Replacements in an antibody Fv modelled against a Montipora ecdysteroid-regulated 16 kDa protein-like target

The target is the ecdysteroid-regulated 16 kDa protein-like sequence from Montipora, possibly a single domain of it: MLVKQFALITSAFLAVNLYTAVGIHVHYRNCSSAKPFLADVAYVDVSCPKEPCILRKGTTVSCSIAFIPKKDISRGKLEIYGVLSHFAVPFLKMDACQGHNVHCPMKAGVQSLLKVKMEVKKVYPSLQVLVQLDLRNQLNELVFCVQFPARISQSAFQPQDYHLSDIQMEQ

The starting Fv, with heavy and light chains each numbered sequentially, is: VH: EVQLVESGGGLVKPGGSLKLSCAASGFTISDYSMSWVRQTPEKRLELVAHIHQGVDYYYYPDTVKGRFTISRDNAKNTLYLQMSSLKSEDTAMYYCTRTDSKRNVFEYWGQGTTLTVSS VL: DIVMTQSHKFMSTSVGDRVSITCKASQDVRNYLAWYQQRPGQSPKLLIYSASSRFTGVPDRFTGSGSGTDFTFTISSVQAEDLAVYYCQQDDWEPYTFGGGTKLEIK

This is the structural model for those sequences.
Amino acid sequence: MLVKQFALITSAFLAVNLYTAVGIHVHYRNCSSAKPFLADVAYVDVSCPKEPCILRKGTTVSCSIAFIPKKDISRGKLEIYGVLSHFAVPFLKMDACQGHNVHCPMKAGVQSLLKVKMEVKKVYPSLQVLVQLDLRNQLNELVFCVQFPARISQSAFQPQDYHLSDIQMEQ
Amino acid sequence: EVQLVESGGGLVKPGGSLKLSCAASGFTISDYSMSWVRQTPEKRLELVAHIHQGVDYYYYPDTVKGRFTISRDNAKNTLYLQMSSLKSEDTAMYYCTRTDSKRNVFEYWGQGTTLTVSS
Amino acid sequence: DIVMTQSHKFMSTSVGDRVSITCKASQDVRNYLAWYQQRPGQSPKLLIYSASSRFTGVPDRFTGSGSGTDFTFTISSVQAEDLAVYYCQQDDWEPYTFGGGTKLEIK
């Protein structure tokens, strides 16, 4: 009896701690492109507990893209957009080779894991957005371009907007 | 009104260190990308450090990488440039600039502060 | 690093003239090209971004054009206060690099 109670309390503490540390593979799609991409994307990870990702204002979101380049990449440029129904709003454009867990040149045929953090600013509108990340090589050619849906929110959940069925649903 | 006021320039011997400050007003520094741009005595303009908005991602050209560090204190609304292992070719006017990450252009510039590296 | 070349270091003109300043990038920078004015004793000022868009408060006489590697900055009717050095700058690739500048002198 006491052993069962101790085990239940311990499991509850572990479950809470595990929930705060988890990222997931998200369902993503490739951007529309007239030319083939110059990498095979293996997965996209996002630091959200479930899909669709709810991006809480004032927090930082981590994203990782695992990909295999088809050609050597001597220089890389990472571009991040929020895509709305009619247009793309640029967030960031930066050198992919500094601070993103990759080293240039990236060799063809070798898997790379690109990592990026994004602050969800309080000034962002609360809306549904398609997050787009692309990588361009030294010739401004697209290496990859991936999109996944997200919702920018003041809070991950509000008491009135939150149902137990919504929490328990899996993607 | 956007204002950027640099300070901390001076005369330093080769191998020395100096920290520049940039007091920003009229905007919240953490909402923008920020840069240090220098103008040499030959009037050439060069980016020396860049910090991206949102999270602290940094860029340094190879000429200063490992010697210069850009940072900001959001509570003081102040940008810094820590410089070490200074060389005579670091002699320049140093400008604090506000950049827009979308365009990565230098929208607003301070008045500059002068660094002279001389024996 | 992307090298930005302004082939003319100096240009002389008269008030009311049309003048054009060129800038060439060593590789494609799309339309990510800006123009700055630096009057004597002043800090640089942004005039044009995205190759052809005027920054806030910039007079209509200042225009920009081009894409890819070849860019042009034009003053349609030079004023006396346009005595300055003009710099191009690409913002497609870090480090964001500047041209060497073109000094406009008024006769």
């Amino acid at each position: 009896m006491l052993v069962k109670q101790f085990a239940l309390i311990t499991s509850a503490f572990l479950a809470v701690n595990l929930y705060t540390a988890v990222g997931i593979h998200v369902h993503y799609r490739n951007c529309s492109s007239a030319k083939p991409f110059l990498a095979d994307v293996a997965y996209v990870d996002v630091s959200c507990p479930k899909e669709p990702c709810i991006l809480r204002k004032g927090t930082t979101v981590s994203c990782s893209i695992a990909f295999i380049p088809k050609k050597d990449i001597s220089r890389g440029k990472l571009e991040i957009y929020g895509v709305l129904s009619h247009f793309a709003v640029p967030f960031l454009k930066m050198d992919a080779c500094q601070g993103h867990n990759v080293h240039c040149p990236m060799k063809a045929g070798v898997q790379s894991l690109l990592k990026v953090k994004m602050e969800v600013k309080k000034v962002y509108p609360s809306l549904q957005v398609l997050v787009q990340l692309d990588l361009r090589n030294q010739l401004n050619e697209l290496v990859f371009c991936v999109q996944f849906p997200a919702r920018i929110s003041q809070s991950a959940f509000q008491p009135q907007d939150y149902h137990l069925s919504d929490i328990q649903m899996e993607q | 009104e956007v204002q950027l006021v640099e300070s901390g320039g001076g005369l330093v011997k080769p191998g020395g260190s100096l920290k520049l400050s940039c007091a920003a007003s009229g905007f919240t520094i953490s909402d923008y990308s920020m840069s240090w741009v220098r103008q040499t005595p030959e009037k050439r303009l060069e980016l020396v450090a860049h910090i991206h908005q949102g999270v602290d991602y940094y860029y340094y050209p190879d000429t200063v990488k490992g010697r210069f560090t850009i940072s900001r204190d959001n509570a003081k609304n102040t940008l810094y440039l820590q410089m070490s292992s200074l060389k005579s070719e670091d002699t320049a006017m140093y400008y604090c600039t506000r950049t827009d990450s979308k365009r990565n252009v230098f929208e607003y510039w301070g008045q500059g502060t002068t660094l002279t590296v001389s024996s | 690093d992307i090298v930005m070349t302004q082939s003319h270091k100096f240009m002389s003109t008269s008030v009311g003239d049309r003048v054009s300043i060129t800038c060439k990038a060593s590789q494609d920078v799309r339309n990510y090209l800006a123009w700055y004015q630096q009057r004597p004793g002043q800090s640089p000022k942004l005039l044009i971004y995205s190759a052809s868009s005027r920054f806030t408060g910039v007079p209509d006489r200042f225009t920009g054009s081009g894409s890819g590697t070849d860019f042009t900055f034009t003053i349609s009717s030079v004023q006396a206060e346009d005595l300055a050095v003009y710099y191009c700058q690409q913002d497609d690739w870090e480090p964001y690099t500047f041209g060497g500048g073109t000094k406009l002198e008024i006769k």

All structures and changes in binding described here are computer predictions, and none comes from a laboratory measurement.

1. Heavy Y58I scores level with the starting Fv, which remains the working design. Heavy Tyr58, in CDR-H2, only grazes target Gln98, and isoleucine does the same. The neighbouring heavy Tyr57 stops packing against target Lys117, at no evident cost. The ring at position 58 appears to contribute little.

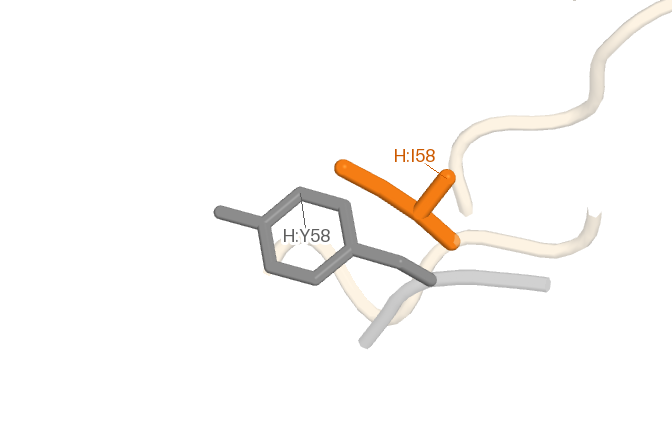
Heavy Y58I, with the old side chain in gray and the new one in orange; target residues, blue in the close-ups, are too distant to be drawn here. The close-ups each come from a single predicted structure, whose polar contacts are dashed; a bond that most other predictions lack is treated as absent in the text.

2. Light R30Y scores far below the working design. Light Arg30, in CDR-L1, forms a salt bridge with target Glu79 and rests against target Asn140, although it also lies near the like charges of target Lys77 and Arg136. The mutant cannot be placed reliably on the target. Tyrosine removes both the attraction and the repulsion, so the result suggests that the salt bridge matters more, or that a rigid ring fits poorly here.

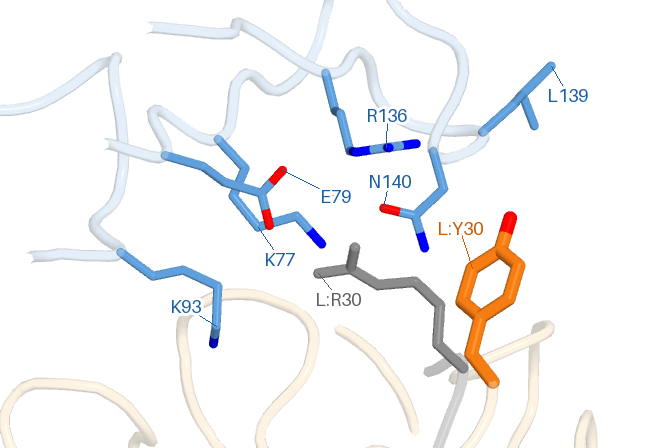
Light R30Y, laid onto the working design's pose, with target Lys77, Glu79, Arg136 and Asn140.

3. With light D28Q + R30F, the modelled interaction gets much weaker. Light Asp28 normally hydrogen-bonds to target Asn140, while light Arg30 pairs with target Glu79, and no dependable binding geometry emerges once both are replaced. Phenylalanine, like tyrosine, cannot form the salt bridge. That may be explanation enough, but the effect of glutamine is not separated from it.

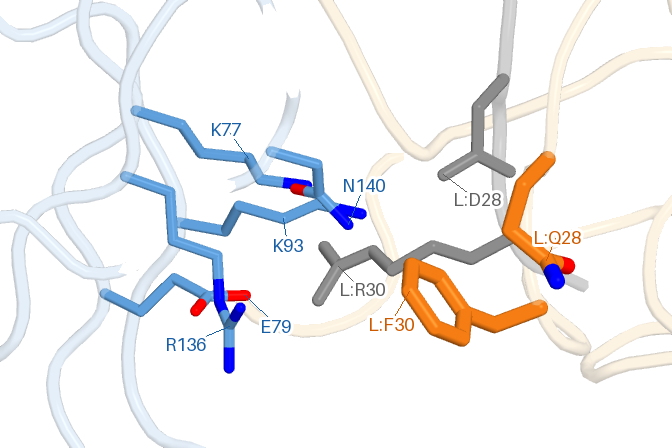
Light D28Q + R30F, with target Lys77, Glu79, Arg136 and Asn140.

4. Heavy N104D leaves the modelled interaction essentially unchanged and is not adopted. Heavy Asn104, in CDR-H3, makes only marginal contact with target Lys93, whereas the similarly sized aspartate forms a salt bridge with it. Heavy Gly54 also gains a backbone hydrogen bond to target Glu119, and heavy Tyr57 loses its packing on target Lys117. The new charge pair brings no net benefit, perhaps because pairing charges also means stripping them of water.

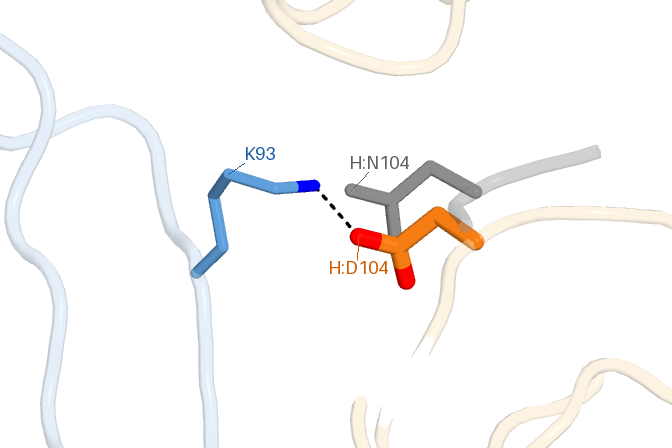
Heavy N104D beside target Lys93.

5. Light R30K + D92Q falls far below the working design. Light Asp92, in CDR-L3, forms a salt bridge with target Lys77 and hydrogen-bonds to target Asn140 and, through its backbone, to target Lys93. The mutant's position on the target is uncertain. Glutamine removes the negative charge facing target Lys77, and lysine keeps the charge of light Arg30 but not its reach or its forked hydrogen-bonding group. Either replacement could be responsible.

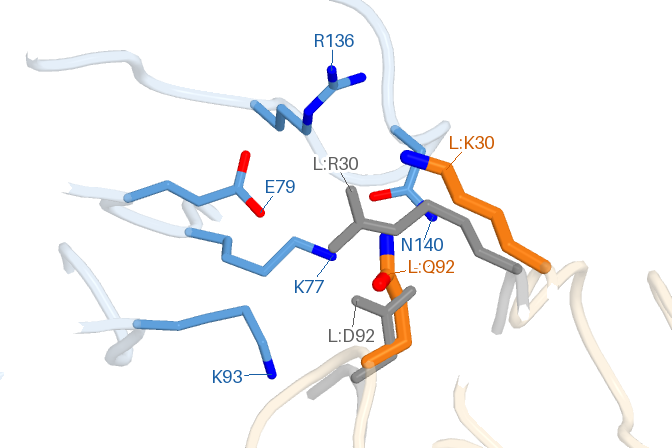
Light R30K + D92Q, superposed on the working design's pose, with target Lys77, Glu79, Lys93, Arg136 and Asn140.

6. For heavy K102I, the modelled interaction gets weaker. Heavy Lys102, in CDR-H3, lies against target Pro90. Isoleucine keeps that contact and extends it to target Phe91, while light Asp28 loses its hydrogen bond to target Asn140. The added nonpolar packing looks favorable, so the local contacts do not explain the decline. A branched side chain may constrain the loop.

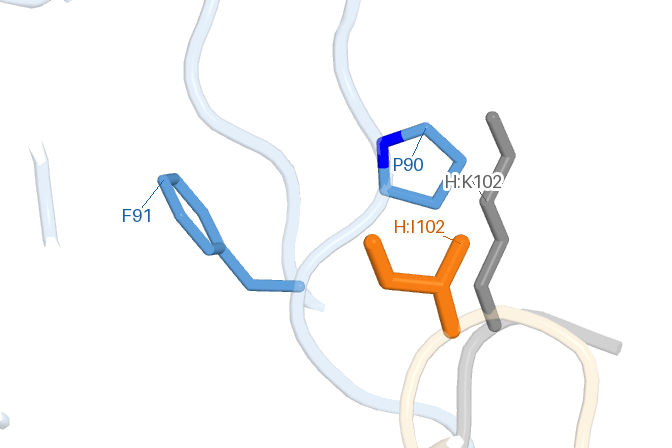
Heavy K102I, with target Pro90 and Phe91.

7. Heavy Y57R + light R30K scores far below the working design. Heavy Tyr57 packs against target Met94, Gly99, His100, Val116 and Lys117, and hydrogen-bonds to the backbone of the last. No trustworthy arrangement is found for the mutant. A flexible, charged arginine is probably a poor substitute for a ring on this partly nonpolar surface, but the light-chain lysine may also disturb the pairing with target Glu79, so the loss cannot be assigned to one site.

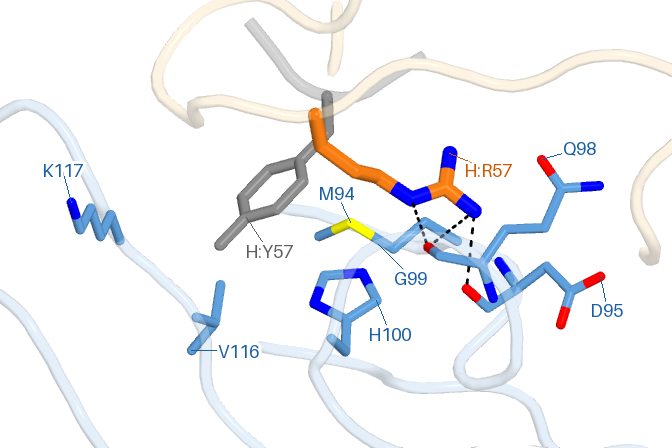
The heavy Y57R site of the double mutant, with target Met94, Gly99, His100, Val116 and Lys117.

8. Heavy K102N makes the modelled interaction much weaker. The lysine's packing on target Pro90 is the only direct contact at stake, yet the mutant no longer docks convincingly. That contact alone hardly accounts for so large a change. Since both polar asparagine and nonpolar isoleucine fare worse than lysine, branching close to the backbone may matter more here than polarity.

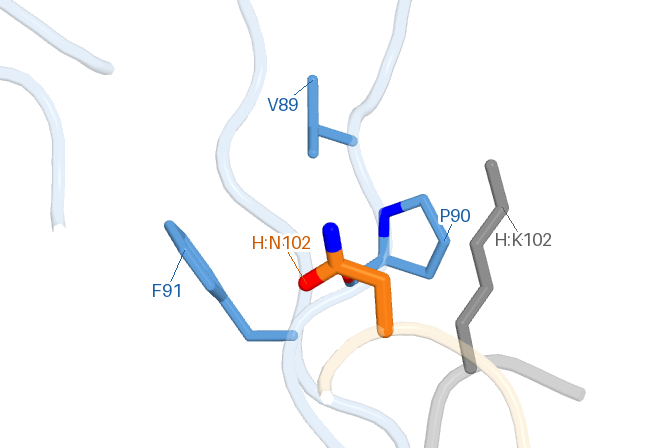
Heavy K102N, with target Val89, Pro90 and Phe91.

9. Heavy H52K + Y58I scores above the working design and takes its place. Heavy His52, in CDR-H2, packs on target Met94. Lysine preserves this contact with its aliphatic stem and adds a hydrogen bond to the backbone of target Lys93, while the backbone of heavy Ile58 bonds to target Gln98. Nearby, heavy Val55 gains packing on target Met94, and heavy Gly54 makes a backbone bond to target Glu119. Heavy Tyr57 leaves target Lys117 and bonds to the backbone of target Asp95, and heavy Gln53 releases the backbone of target Phe91. Because Y58I alone is neutral, the lysine probably drives the gain, though it may need the isoleucine to do so.

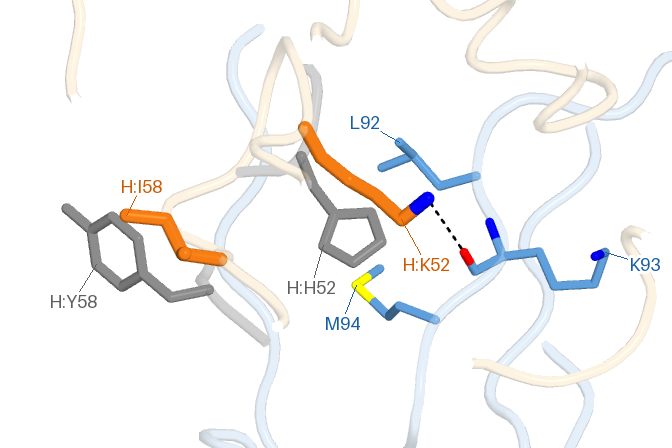
Heavy H52K + Y58I, with target Leu92, Lys93 and Met94.

10. Under heavy Y57S, the modelled interaction weakens sharply. In the new working design, heavy Tyr57 covers target Met94, Asp95, Gln98 and His100 and bonds to the backbone of Asp95. Serine retains only the contact with target Met94, and heavy Ile58 loses its bond to target Gln98. Heavy Asp56 picks up packing and hydrogen bonds at target Lys117, but these do not compensate. This single replacement points to a need for the size and reach of tyrosine, which a hydroxyl on a short stem cannot supply.

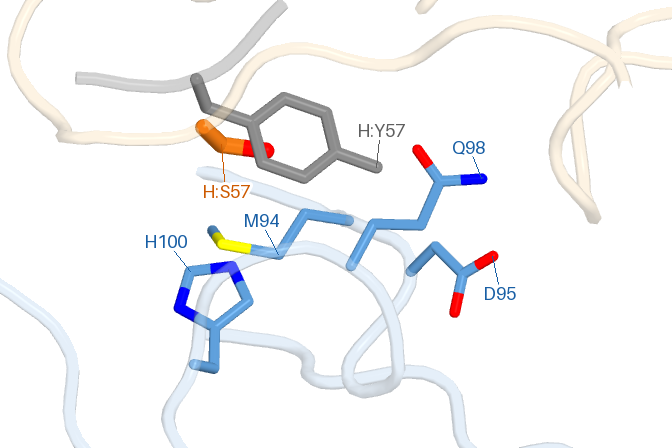
Heavy Y57S, with target Met94, Asp95, Gln98 and His100.

11. Heavy Y59D scores far below the working design. Heavy Tyr59, in CDR-H2, now only skims target Asp95 and Gln98, yet the aspartate mutant has no reliable placement. So little contact does not by itself explain the result. A carboxylate could be repelled by target Asp95, or the ring may help support the surrounding binder loops.

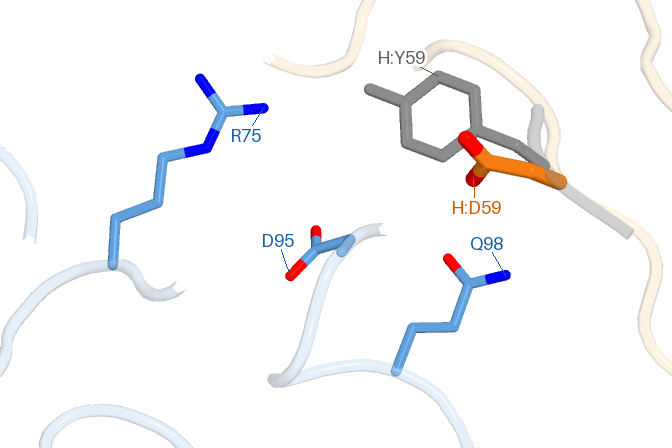
Heavy Y59D, laid onto the working design's pose, with target Arg75, Asp95 and Gln98.

12. With heavy K102G, the modelled interaction gets stronger, and the mutant becomes the working design. The lysine's packing on target Pro90 gives way to a backbone-to-backbone hydrogen bond between glycine and target Phe91. Heavy Arg103 takes over the contact with target Pro90, heavy Asp31 packs on target Val123, and heavy Gln53 bonds to target Tyr124. Light Asp92 loses its backbone bond to target Lys93. Glycine probably lets the loop approach the target strand in a conformation that lysine reaches less easily and that isoleucine and asparagine hinder further, although those two are tested in an earlier background.

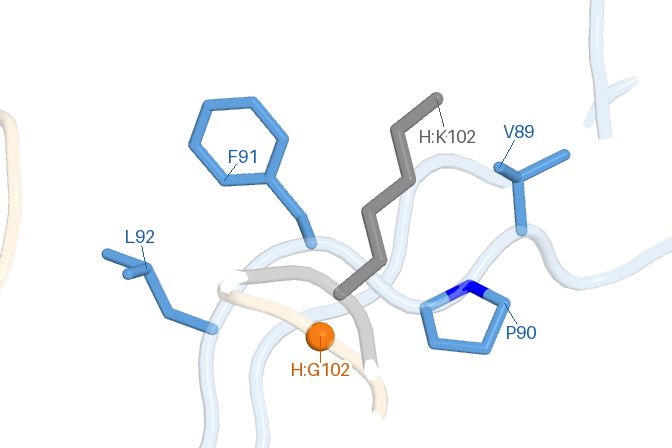
Heavy K102G, with target Val89, Pro90, Phe91 and Leu92.

13. Heavy Y57N + light P95Y ranks far below the working design. Heavy Tyr57 spans target Met94, Asp95, Gln98 and His100, whereas light Pro95, in CDR-L3, scarcely meets target Arg75. The mutant's binding geometry is unresolved. Asparagine, like serine, seems too small to cover the tyrosine's patch, but exchanging proline for a bulky ring could also reshape CDR-L3.

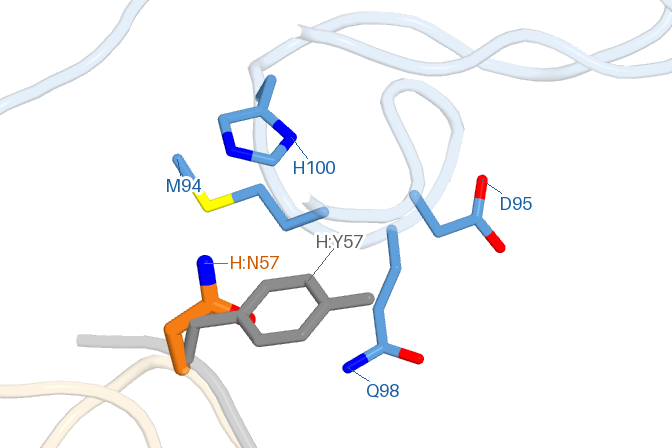
The heavy Y57N site of the double mutant, superposed on the working design's pose, with target Met94, Asp95, Gln98 and His100.

14. The modelled interaction is much weaker for heavy I58Q + N104W. Heavy Ile58 bonds to target Gln98 through its backbone, and heavy Asn104 sits just within reach of target Lys93. The mutant cannot be positioned with confidence. Glutamine could in principle keep a backbone bond, so crowding by tryptophan near target Lys93 is a plausible cause, but neither replacement is tested alone.

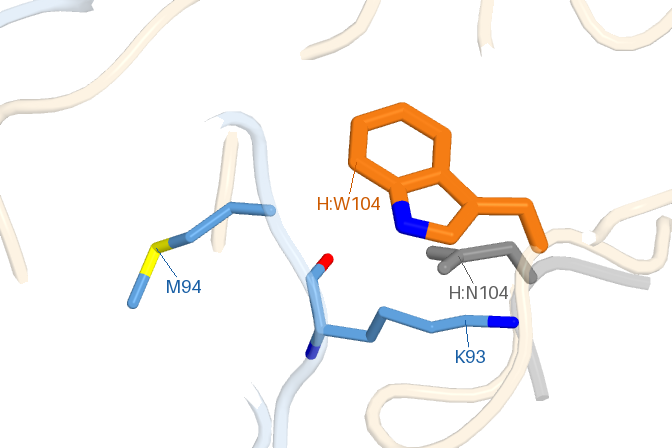
The heavy N104W site of the double mutant, laid onto the working design's pose, with target Lys93 and Met94.

15. Heavy G54A + N104D scores above the working design and is carried forward. Alanine keeps the backbone bond from heavy position 54 to target Glu119, and aspartate turns a marginal contact with target Lys93 into a salt bridge. Heavy Lys52 gains packing on target Leu92, and light Arg30 is no longer close to the like charge of target Lys93. Heavy Arg103 loses contact with target Pro90, and light Asp28 loses a backbone bond to target Asn140. N104D is neutral in the starting Fv, so the gain may come from alanine steadying CDR-H2, from a salt bridge that counts for more in this background, or from both.

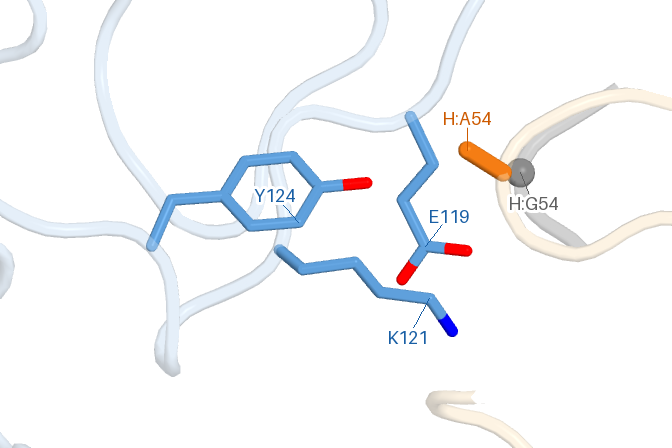
The heavy G54A site of the double mutant, with target Glu119, Lys121 and Tyr124.

16. Heavy A54N + light R30L scores far below the working design. The binder shifts on the target, and heavy Asn54 only brushes target Leu92, Lys117 and Glu119, without the former backbone bond. Light Leu30 packs on target Asn140 in place of the arginine's salt bridge to target Glu79 and packing on target Arg136. Heavy Lys52 also loses its packing on target Leu92 and Met94, and heavy Gln53 its bond to target Tyr124. The outcome agrees with the other mutants lacking light Arg30, though the larger side chain at heavy position 54 may contribute.

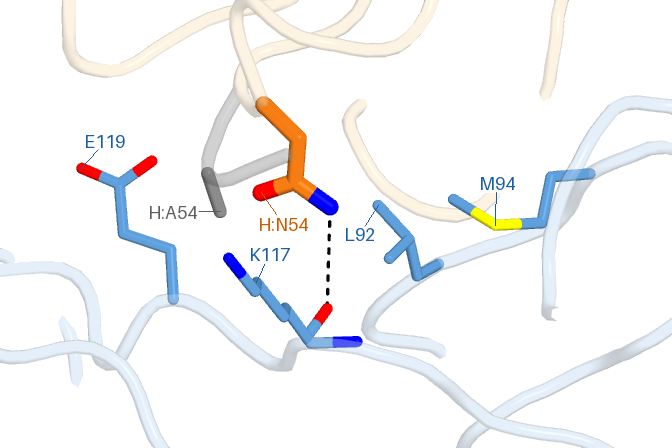
The heavy A54N site, with the previous binder laid onto the mutant's pose, beside target Leu92, Met94, Lys117 and Glu119.

The best design is mutant 15, which carries heavy H52K + G54A + Y58I + K102G + N104D and an unchanged light chain. It scores far above the starting Fv, and its interface is predicted with confidence. Its sequence is: VH: EVQLVESGGGLVKPGGSLKLSCAASGFTISDYSMSWVRQTPEKRLELVAHIKQAVDYIYYPDTVKGRFTISRDNAKNTLYLQMSSLKSEDTAMYYCTRTDSGRDVFEYWGQGTTLTVSS VL: DIVMTQSHKFMSTSVGDRVSITCKASQDVRNYLAWYQQRPGQSPKLLIYSASSRFTGVPDRFTGSGSGTDFTFTISSVQAEDLAVYYCQQDDWEPYTFGGGTKLEIK

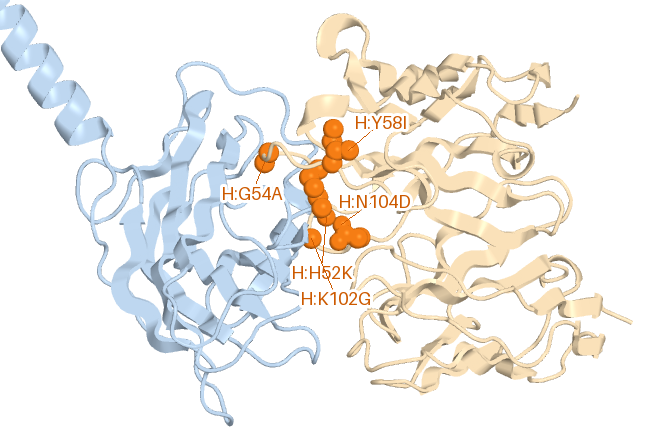
The whole final complex, with the target in pale blue, the binder in pale orange and side chains that differ from the start as orange spheres.

The predictions favor a binder that engages the target strand from Pro90 to Asp95 together with its flanking loops. On the heavy chain, they favor a broad tyrosine at 57 over target Met94, Asp95, Gln98 and His100, and a lysine at 52 that packs on target Leu92 and Met94 while bonding to the backbone of Lys93. Small residues suit the places where backbone meets backbone: glycine at heavy 102 near target Phe91, and alanine or glycine at heavy 54 opposite target Glu119. Aspartate at heavy 104 complements target Lys93, although its separate benefit is not shown.

On the light chain, the predictions favor keeping Arg30 against target Glu79 and, less certainly, Asp92 against target Lys77. Light Tyr32 on target Lys93 and light Trp93 between the target's Arg75 and Asn140 loops also carry the modelled interface, but are never varied. The replacements to avoid are short side chains at heavy 57, aspartate at heavy 59, isoleucine or asparagine at heavy 102 and, on the evidence of one single and several double mutants, the loss of arginine at light 30.